Designing a minibinder against a Bacteroidales deaminase-reductase domain

A surface that mixes exposed leucine and methionine with hydroxyls, amides and charges poses a chemical problem: a binder must cover the greasy parts while replacing the water it strips from the polar ones. Such a site lies on this target, a bacterial bifunctional deaminase-reductase C-terminal domain-containing protein from Bacteroidales. All structures and binding outcomes here are computed predictions, and none comes from an experiment.

Target sequence: MAKVQILTFQSIDGYMVEGCKEQYPSLYDERAVLYQGATFILNADSPLSMLMEDLENECNDAVYLIEALPRNESIINTMLQMRLVDEIVICTVPVLQGNGTRLFRTCIPPATCWESESTSISKNGTVRTVFRKIGPFDKNRV

Starting binder, 67 residues: MEERLIERYRGLFEVMAEELKSLPDREVPTELPGFYEIMVEEYGMSEDEAAIFMRALLRERREALRQ

Folding the sequences together gives this model.
Amino acid sequence: MAKVQILTFQSIDGYMVEGCKEQYPSLYDERAVLYQGATFILNADSPLSMLMEDLENECNDAVYLIEALPRNESIINTMLQMRLVDEIVICTVPVLQGNGTRLFRTCIPPATCWESESTSISKNGTVRTVFRKIGPFDKNRV
Amino acid sequence: MEERLIERYRGLFEVMAEELKSLPDREVPTELPGFYEIMVEEYGMSEDEAAIFMRALLRERREALRQ
Repeated sequence: MAKVQILTFQSIDGYMVEGCKEQYPSLYDERAVLYQGATFILNADSPLSMLMEDLENECNDAVYLIEALPRNESIINTMLQMRLVDEIVICTVPVLQGNGTRLFRTCIPPATCWESESTSISKNGTVRTVFRKIGPFDKNRV
Repeated sequence: MEERLIERYRGLFEVMAEELKSLPDREVPTELPGFYEIMVEEYGMSEDEAAIFMRALLRERREALRQ
């Protein structure tokens, strides 16, 4: 069964963190692990109709990863509205940023229910939480 | 059921499908959130129905582009 993941890195106060290796070494390490586990990386240019075709294949075991960056906001919103997303991985870096961009600024109605699957803490204090879509509310298309 | 949903909203489906067919792949995600809002707020679809409807629209686009 294929899996679609959103990966986001955020500050304590909920702003997206776009870091480089020198500024956020634990963030870079965490990103690298998650990207290594992905079969395909999605972005704003990814064709959604081809993604849906791939997800309809019951033999597909690929992991699709999209990072929550401002340039990916529209495709992520659409994927959430279409109920294509299986997991949201939130990595919270231990900083207060005070300003910046929030994920989900445009409407994602309605609120959906997710369950926390795991929480882990890296040596540098980054907290990784994995949220999985609640199964009874999933269509079995993914 | 998807078939009943499409038939109930056939006119909307045909208009939206035609608009999506004319778009390049990278523009489809920029337009679909607006379509979702129309489905839910103007046509009164539930969010589950709108998700099904959006998936059906993308399948229709895929089939149209194969031809």

The binder faces the target with its third and fourth helices. Each mutant is made from, and compared with, the baseline, meaning the best design up to that point.

1. What does I6V do in the binder's first helix, where I6 has no steady contact with the target? Predicted binding is about the same, and the baseline stays. V6 makes no steady contact either, so the missing methyl group probably matters little to the interface.

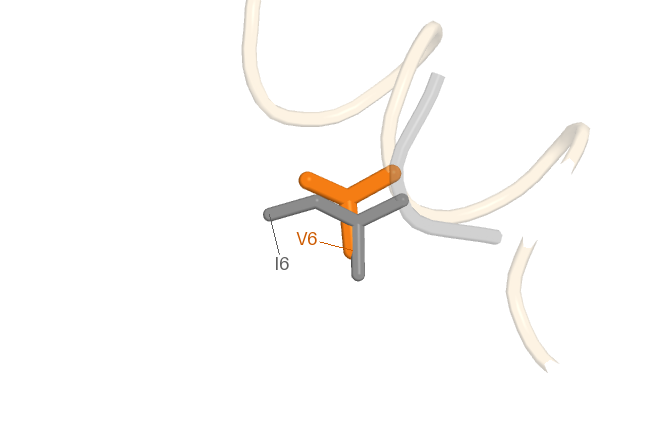
I6V, with no target residue near enough to draw, in the close-up colours of gray for the old side chain, orange for the new and blue for the target. Only one of the repeated predictions is pictured each time, with dashes for its possible hydrogen bonds; the text counts only contacts that most of the models share.

2. How does R55L fare, given that R55 in helix 4 lies against the target's M52 and M82 and hydrogen bonds to the M82 backbone? Predicted binding is far weaker, and the change is dropped. The mutant cannot be placed on the target with confidence. Leucine's short, branched shape may fit poorly where a long, flexible chain lay.

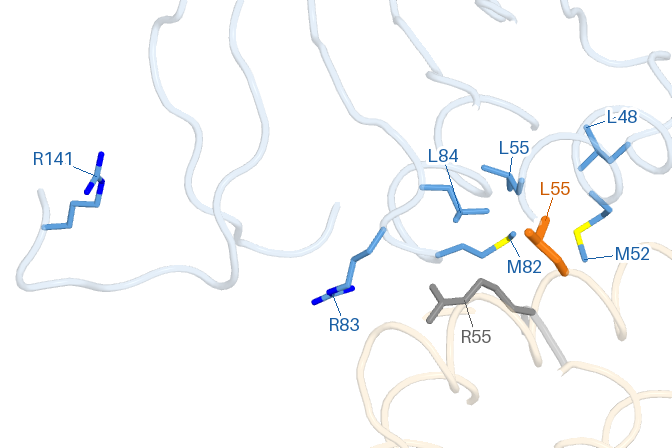
R55L, shown with target residues including M52, M82 and R83.

3. What happens with R59E, when R59 in helix 4 touches the target's M52 and forms a salt bridge with its E56? The change is predicted to impair binding and is not kept. No reliable bound arrangement emerges. A likely cause is repulsion between the new carboxylate and E56.

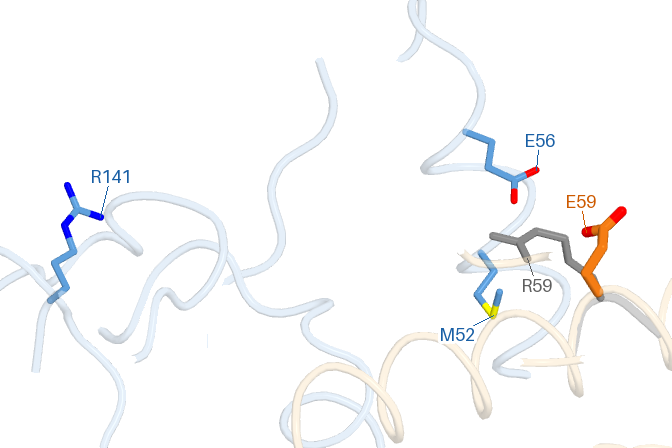
R59E, shown with the target's M52, E56 and R141.

4. What comes of P33N in helix 3, where P33 only grazes the target's S74, T78 and Q81? Predicted affinity is much higher, and this mutant becomes the baseline. N33 hydrogen bonds to N77, T78 and the backbone of S74, while the binder's P29 now rests on S74 and its T30 hydrogen bonds to it. An amide can both donate and accept hydrogen bonds, which probably suits this polar patch far better than a proline ring.

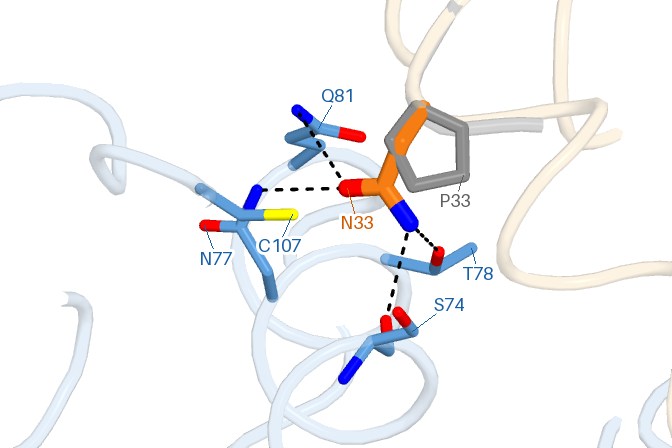
P33N, shown with target residues including S74, N77, T78 and Q81.

5. What is the effect of R59N, which replaces the arginine that meets the target's M52 and E56 with a neutral amide? Predicted affinity is essentially unchanged, so the baseline stands. N59 just brushes M52, and new contacts appear elsewhere, including a hydrogen bond from the binder's R61 to the target's S49. The salt bridge seems dispensable, suggesting that glutamate's problem is its negative charge.

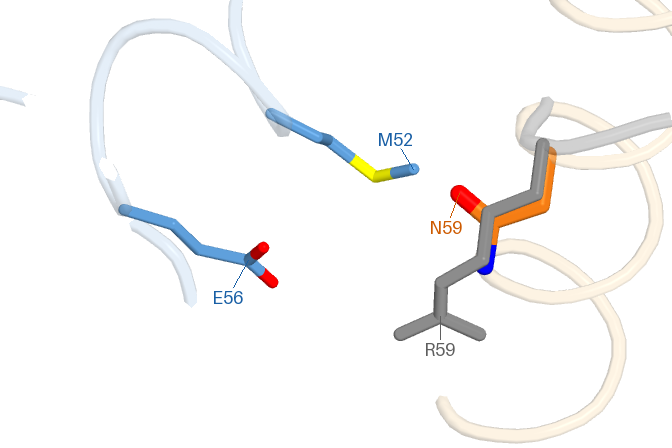
R59N, shown with the target's M52 and E56.

6. How does the isomer swap L32I turn out in helix 3, where L32 sits against the target's T78? The mutant is predicted to bind worse and is set aside. I32 still touches T78, and hydrogen bonds are even gained elsewhere, so the contacts do not explain the result. Branching next to the backbone may suit the helix less well.

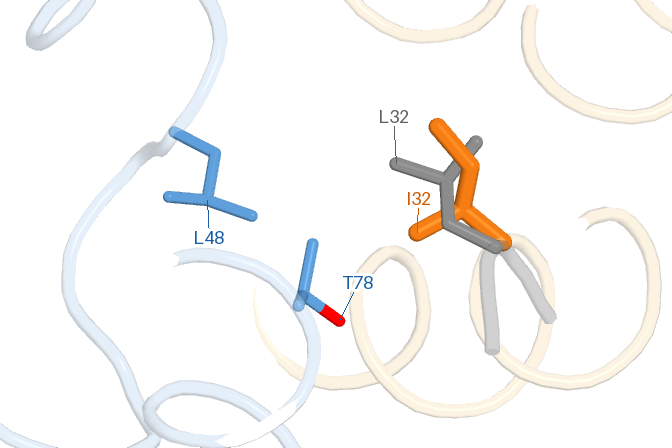
L32I, shown with the target's L48 and T78.

7. What does R55M do to the binder's contacts with the target's M52 and M82, including the hydrogen bond to the M82 backbone? Predicted binding holds about level, and the baseline is retained. M55 keeps only the M52 contact. Since methionine has neither the charge nor that hydrogen bond, a flexible, unbranched chain may be what leucine lacks, although leucine was tried on an earlier baseline.

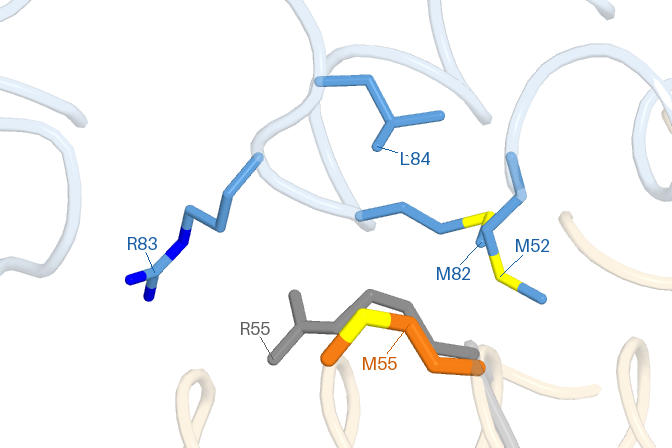
R55M, shown with the target's M52, M82, R83 and L84.

8. What follows from R62G, which removes a helix 4 side chain that leans on the target's E53? The change is predicted to improve binding and is carried forward. G62 has only glancing contact with S49 and E53, while the binder's N33 gains packing against the target's N77. Removing a bulky side chain may let the binder settle differently, but the contacts offer no clear explanation.

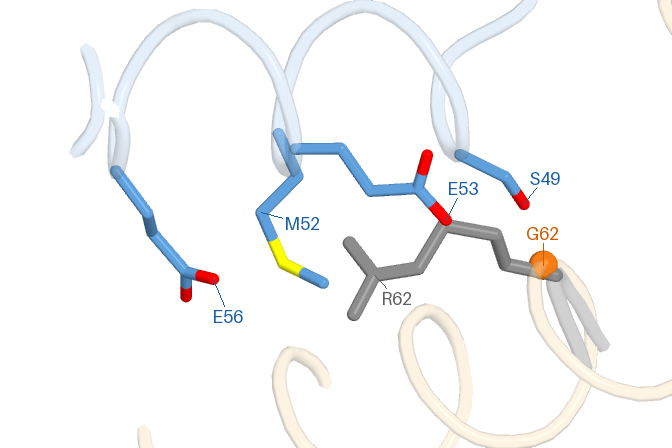
R62G, shown with the target's S49, M52, E53 and E56.

9. How does R55K compare, with lysine in place of the arginine that spans the target's M52 and M82 and bonds to the M82 backbone? The mutant is predicted to bind about as well, and R55 stays. K55 covers both methionines without the backbone bond, and the binder's N33 loses a hydrogen bond to the target's Q81. A long, unbranched chain again appears sufficient.

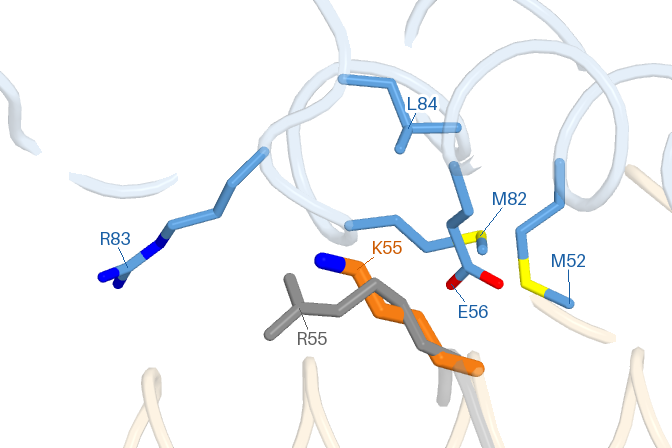
R55K, shown with target residues including M52, E56 and M82.

10. What results from V15E in helix 2, where V15 has no lasting contact with the target? Predicted affinity hardly moves, and the baseline is unaltered. E15 also stays clear of the target, which probably explains why the added charge is tolerated.

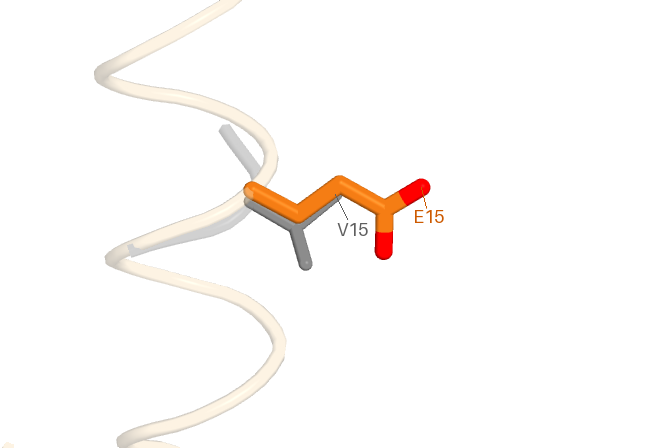
V15E, with no target residue close enough to be drawn.

11. What does A51V bring to helix 4, where A51 nestles against the target's M82 and R83? Predicted binding is comparable, and the change is not adopted. V51 touches the same pair. In helix 3, the binder's N33 loses hydrogen bonds to the target's S74 and N77, while the binder's Y36 gains one to Q81. The extra bulk seems to shift the binder, with gains offsetting losses.

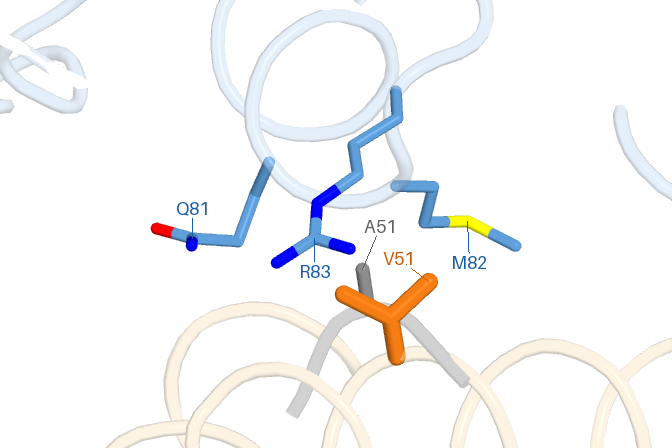
A51V, shown with the target's Q81, M82 and R83.

12. How do R55K and R59I work together, when R55 contacts the target's M52 and M82 and R59 pairs with its E56? The predicted effect on binding is neutral, and neither change is kept. K55 reproduces arginine's contacts, this time including the backbone hydrogen bond, whereas I59 scarcely reaches E56. This supports the inference that the salt bridge is optional.

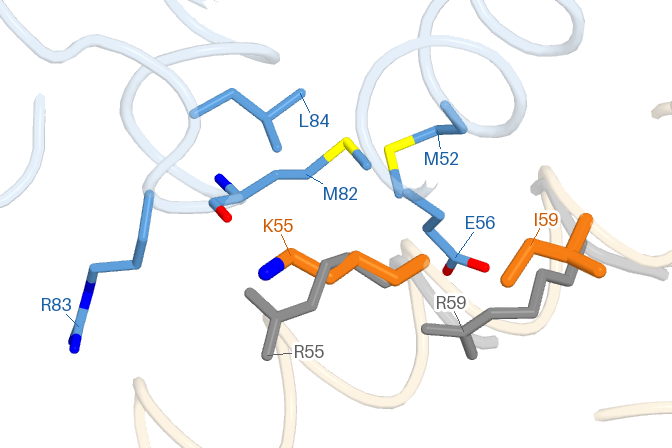
R55K and R59I, shown with target residues including M52, E56 and M82.

13. What happens with L58W in helix 4, where L58 sits among the target's L48, S49, M52 and M82 and hydrogen bonds to S49 through its backbone? Predicted affinity is far lower, and the mutant is discarded. W58 retains only L48 and M82, and the binder's N33 loses its hold on the target's N77. The indole is probably too large for this hydrophobic patch and displaces the binder.

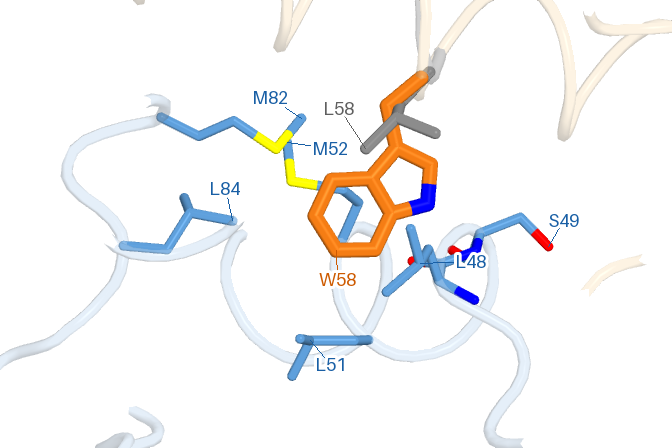
L58W, shown with target residues including L48, S49, M52 and M82.

14. How does A51L go, at the alanine beside the target's M82 and R83? Predicted binding is weaker, so A51 remains. L51 meets the same two residues, but the binder's N33 loses its packing on N77 and its hydrogen bonds to Q81 and the S74 backbone. There seems to be room for valine, while the longer leucine may lever helix 3 out of position.

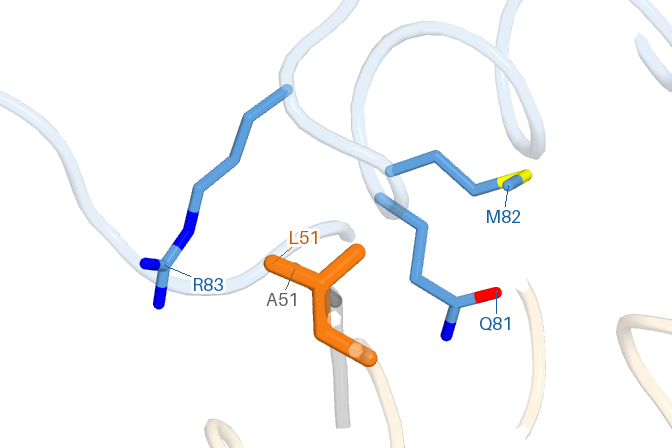
A51L, shown with the target's Q81, M82 and R83.

15. What do M54L and L58V achieve in helix 4, where M54 rests on the target's Q81 and M82, and L58 on its L48, S49, M52 and M82? The mutant is predicted to bind better and becomes the baseline. Both new side chains keep those packing partners, although a few contacts lapse, including the backbone hydrogen bond to S49. Compact hydrophobic groups may fit more snugly around M82, but neither change is tested alone, so neither can take the credit.

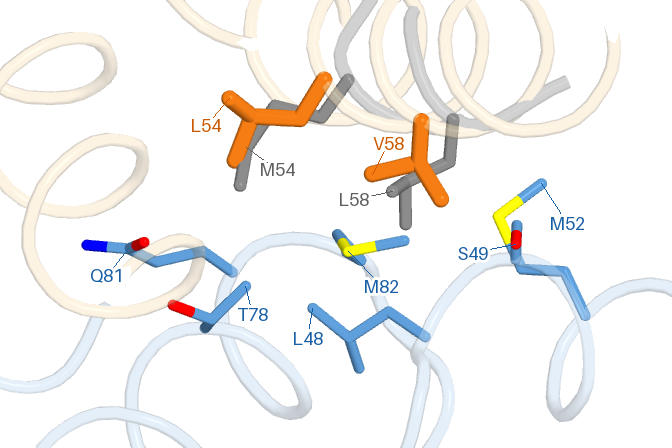
M54L and L58V, shown with target residues including L48, M52, Q81 and M82.

16. What is the result of P29L in helix 3, where P29 lies on the target's S74 and I75 and its backbone hydrogen bonds to T78? Predicted affinity is lower, and proline is retained. L29 touches A44, S74, I75 and T78, but the backbone bond disappears. The binder's T30, L32 and V58 also lose contacts with S74, T78 and M82, respectively. Proline's compact, rigid ring probably helps seat this stretch.

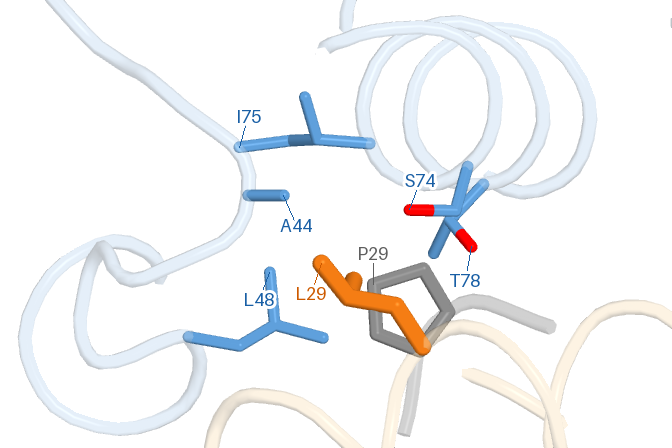
P29L, shown with the target's A44, L48, S74, I75 and T78.

17. How do L32R and E47N fare, given that L32 presses on the target's T78 and E47 in helix 4 only skims its R83, P110 and A111? Together they are predicted to impair binding severely and are dropped. R32 lies on S74 instead, and N47 only grazes R83. The binder's P29, T30 and N33 each lose a hydrogen bond to T78 or S74. Arginine may disrupt that network, though the two changes cannot be separated.

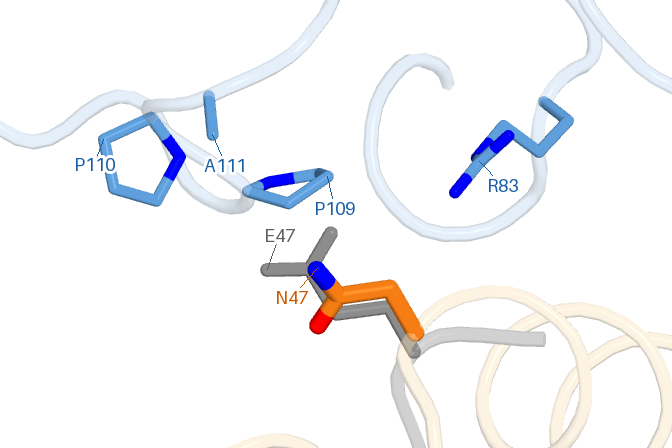
E47N, shown with the target's R83, P109, P110 and A111.

18. What do D25L and N33S do in helix 3, where D25 touches the target's P47 and N33 hydrogen bonds to its N77, T78 and S74 backbone? The mutant is predicted to bind worse, and the baseline stays. L25 still meets P47. S33 bonds to N77, T78 and Q81, but loses the S74 bond and the packing on N77. Serine may be too short to span the patch, although D25L could also be responsible.

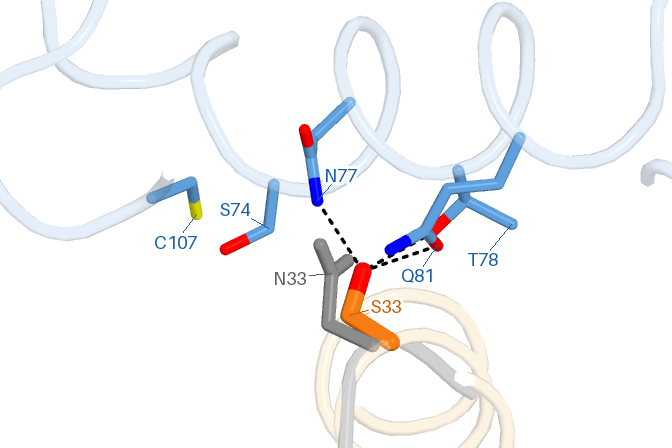
N33S, shown with target residues including S74, N77, T78 and Q81.

The best design overall is mutant 15, which carries P33N, M54L, L58V and R62G. Its predicted binding is far stronger than that of the starting binder, and its interface is modelled with confidence.

Final sequence: MEERLIERYRGLFEVMAEELKSLPDREVPTELNGFYEIMVEEYGMSEDEAAIFLRALVRERGEALRQ

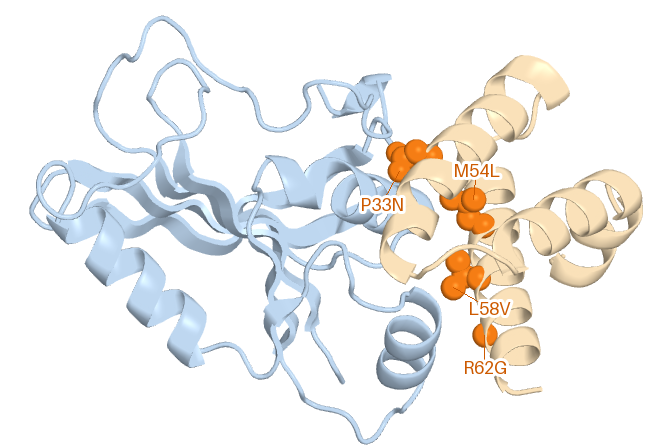
The final complex, with the target in pale blue, the binder in pale orange and the side chains that differ from the start as orange spheres.

What does this target want from a binder? At its polar patch of S74, N77 and T78, the predictions favor asparagine at binder position 33, the source of the largest gain. They also favor proline at 29 and leucine at 32, with T30 adding a hydrogen bond. On the target's hydrophobic patch of L48, M52 and M82, they favor the compact binder pair L54 and V58, a small residue at 51, and a long, unbranched arginine, lysine or methionine at 55.

Toward the target's acidic edge, the predictions favor glycine over arginine at binder position 62 and tolerate neutral residues at 59. The binder's D48 and R66 form salt bridges with the target's R83 and E53, but their value is untested. The predictions argue against glutamate at binder position 59, tryptophan at 58, isoleucine at 32 and leucine at 29, 51 or 55, and more broadly against bulk that disturbs the hydrogen bonds of helix 3.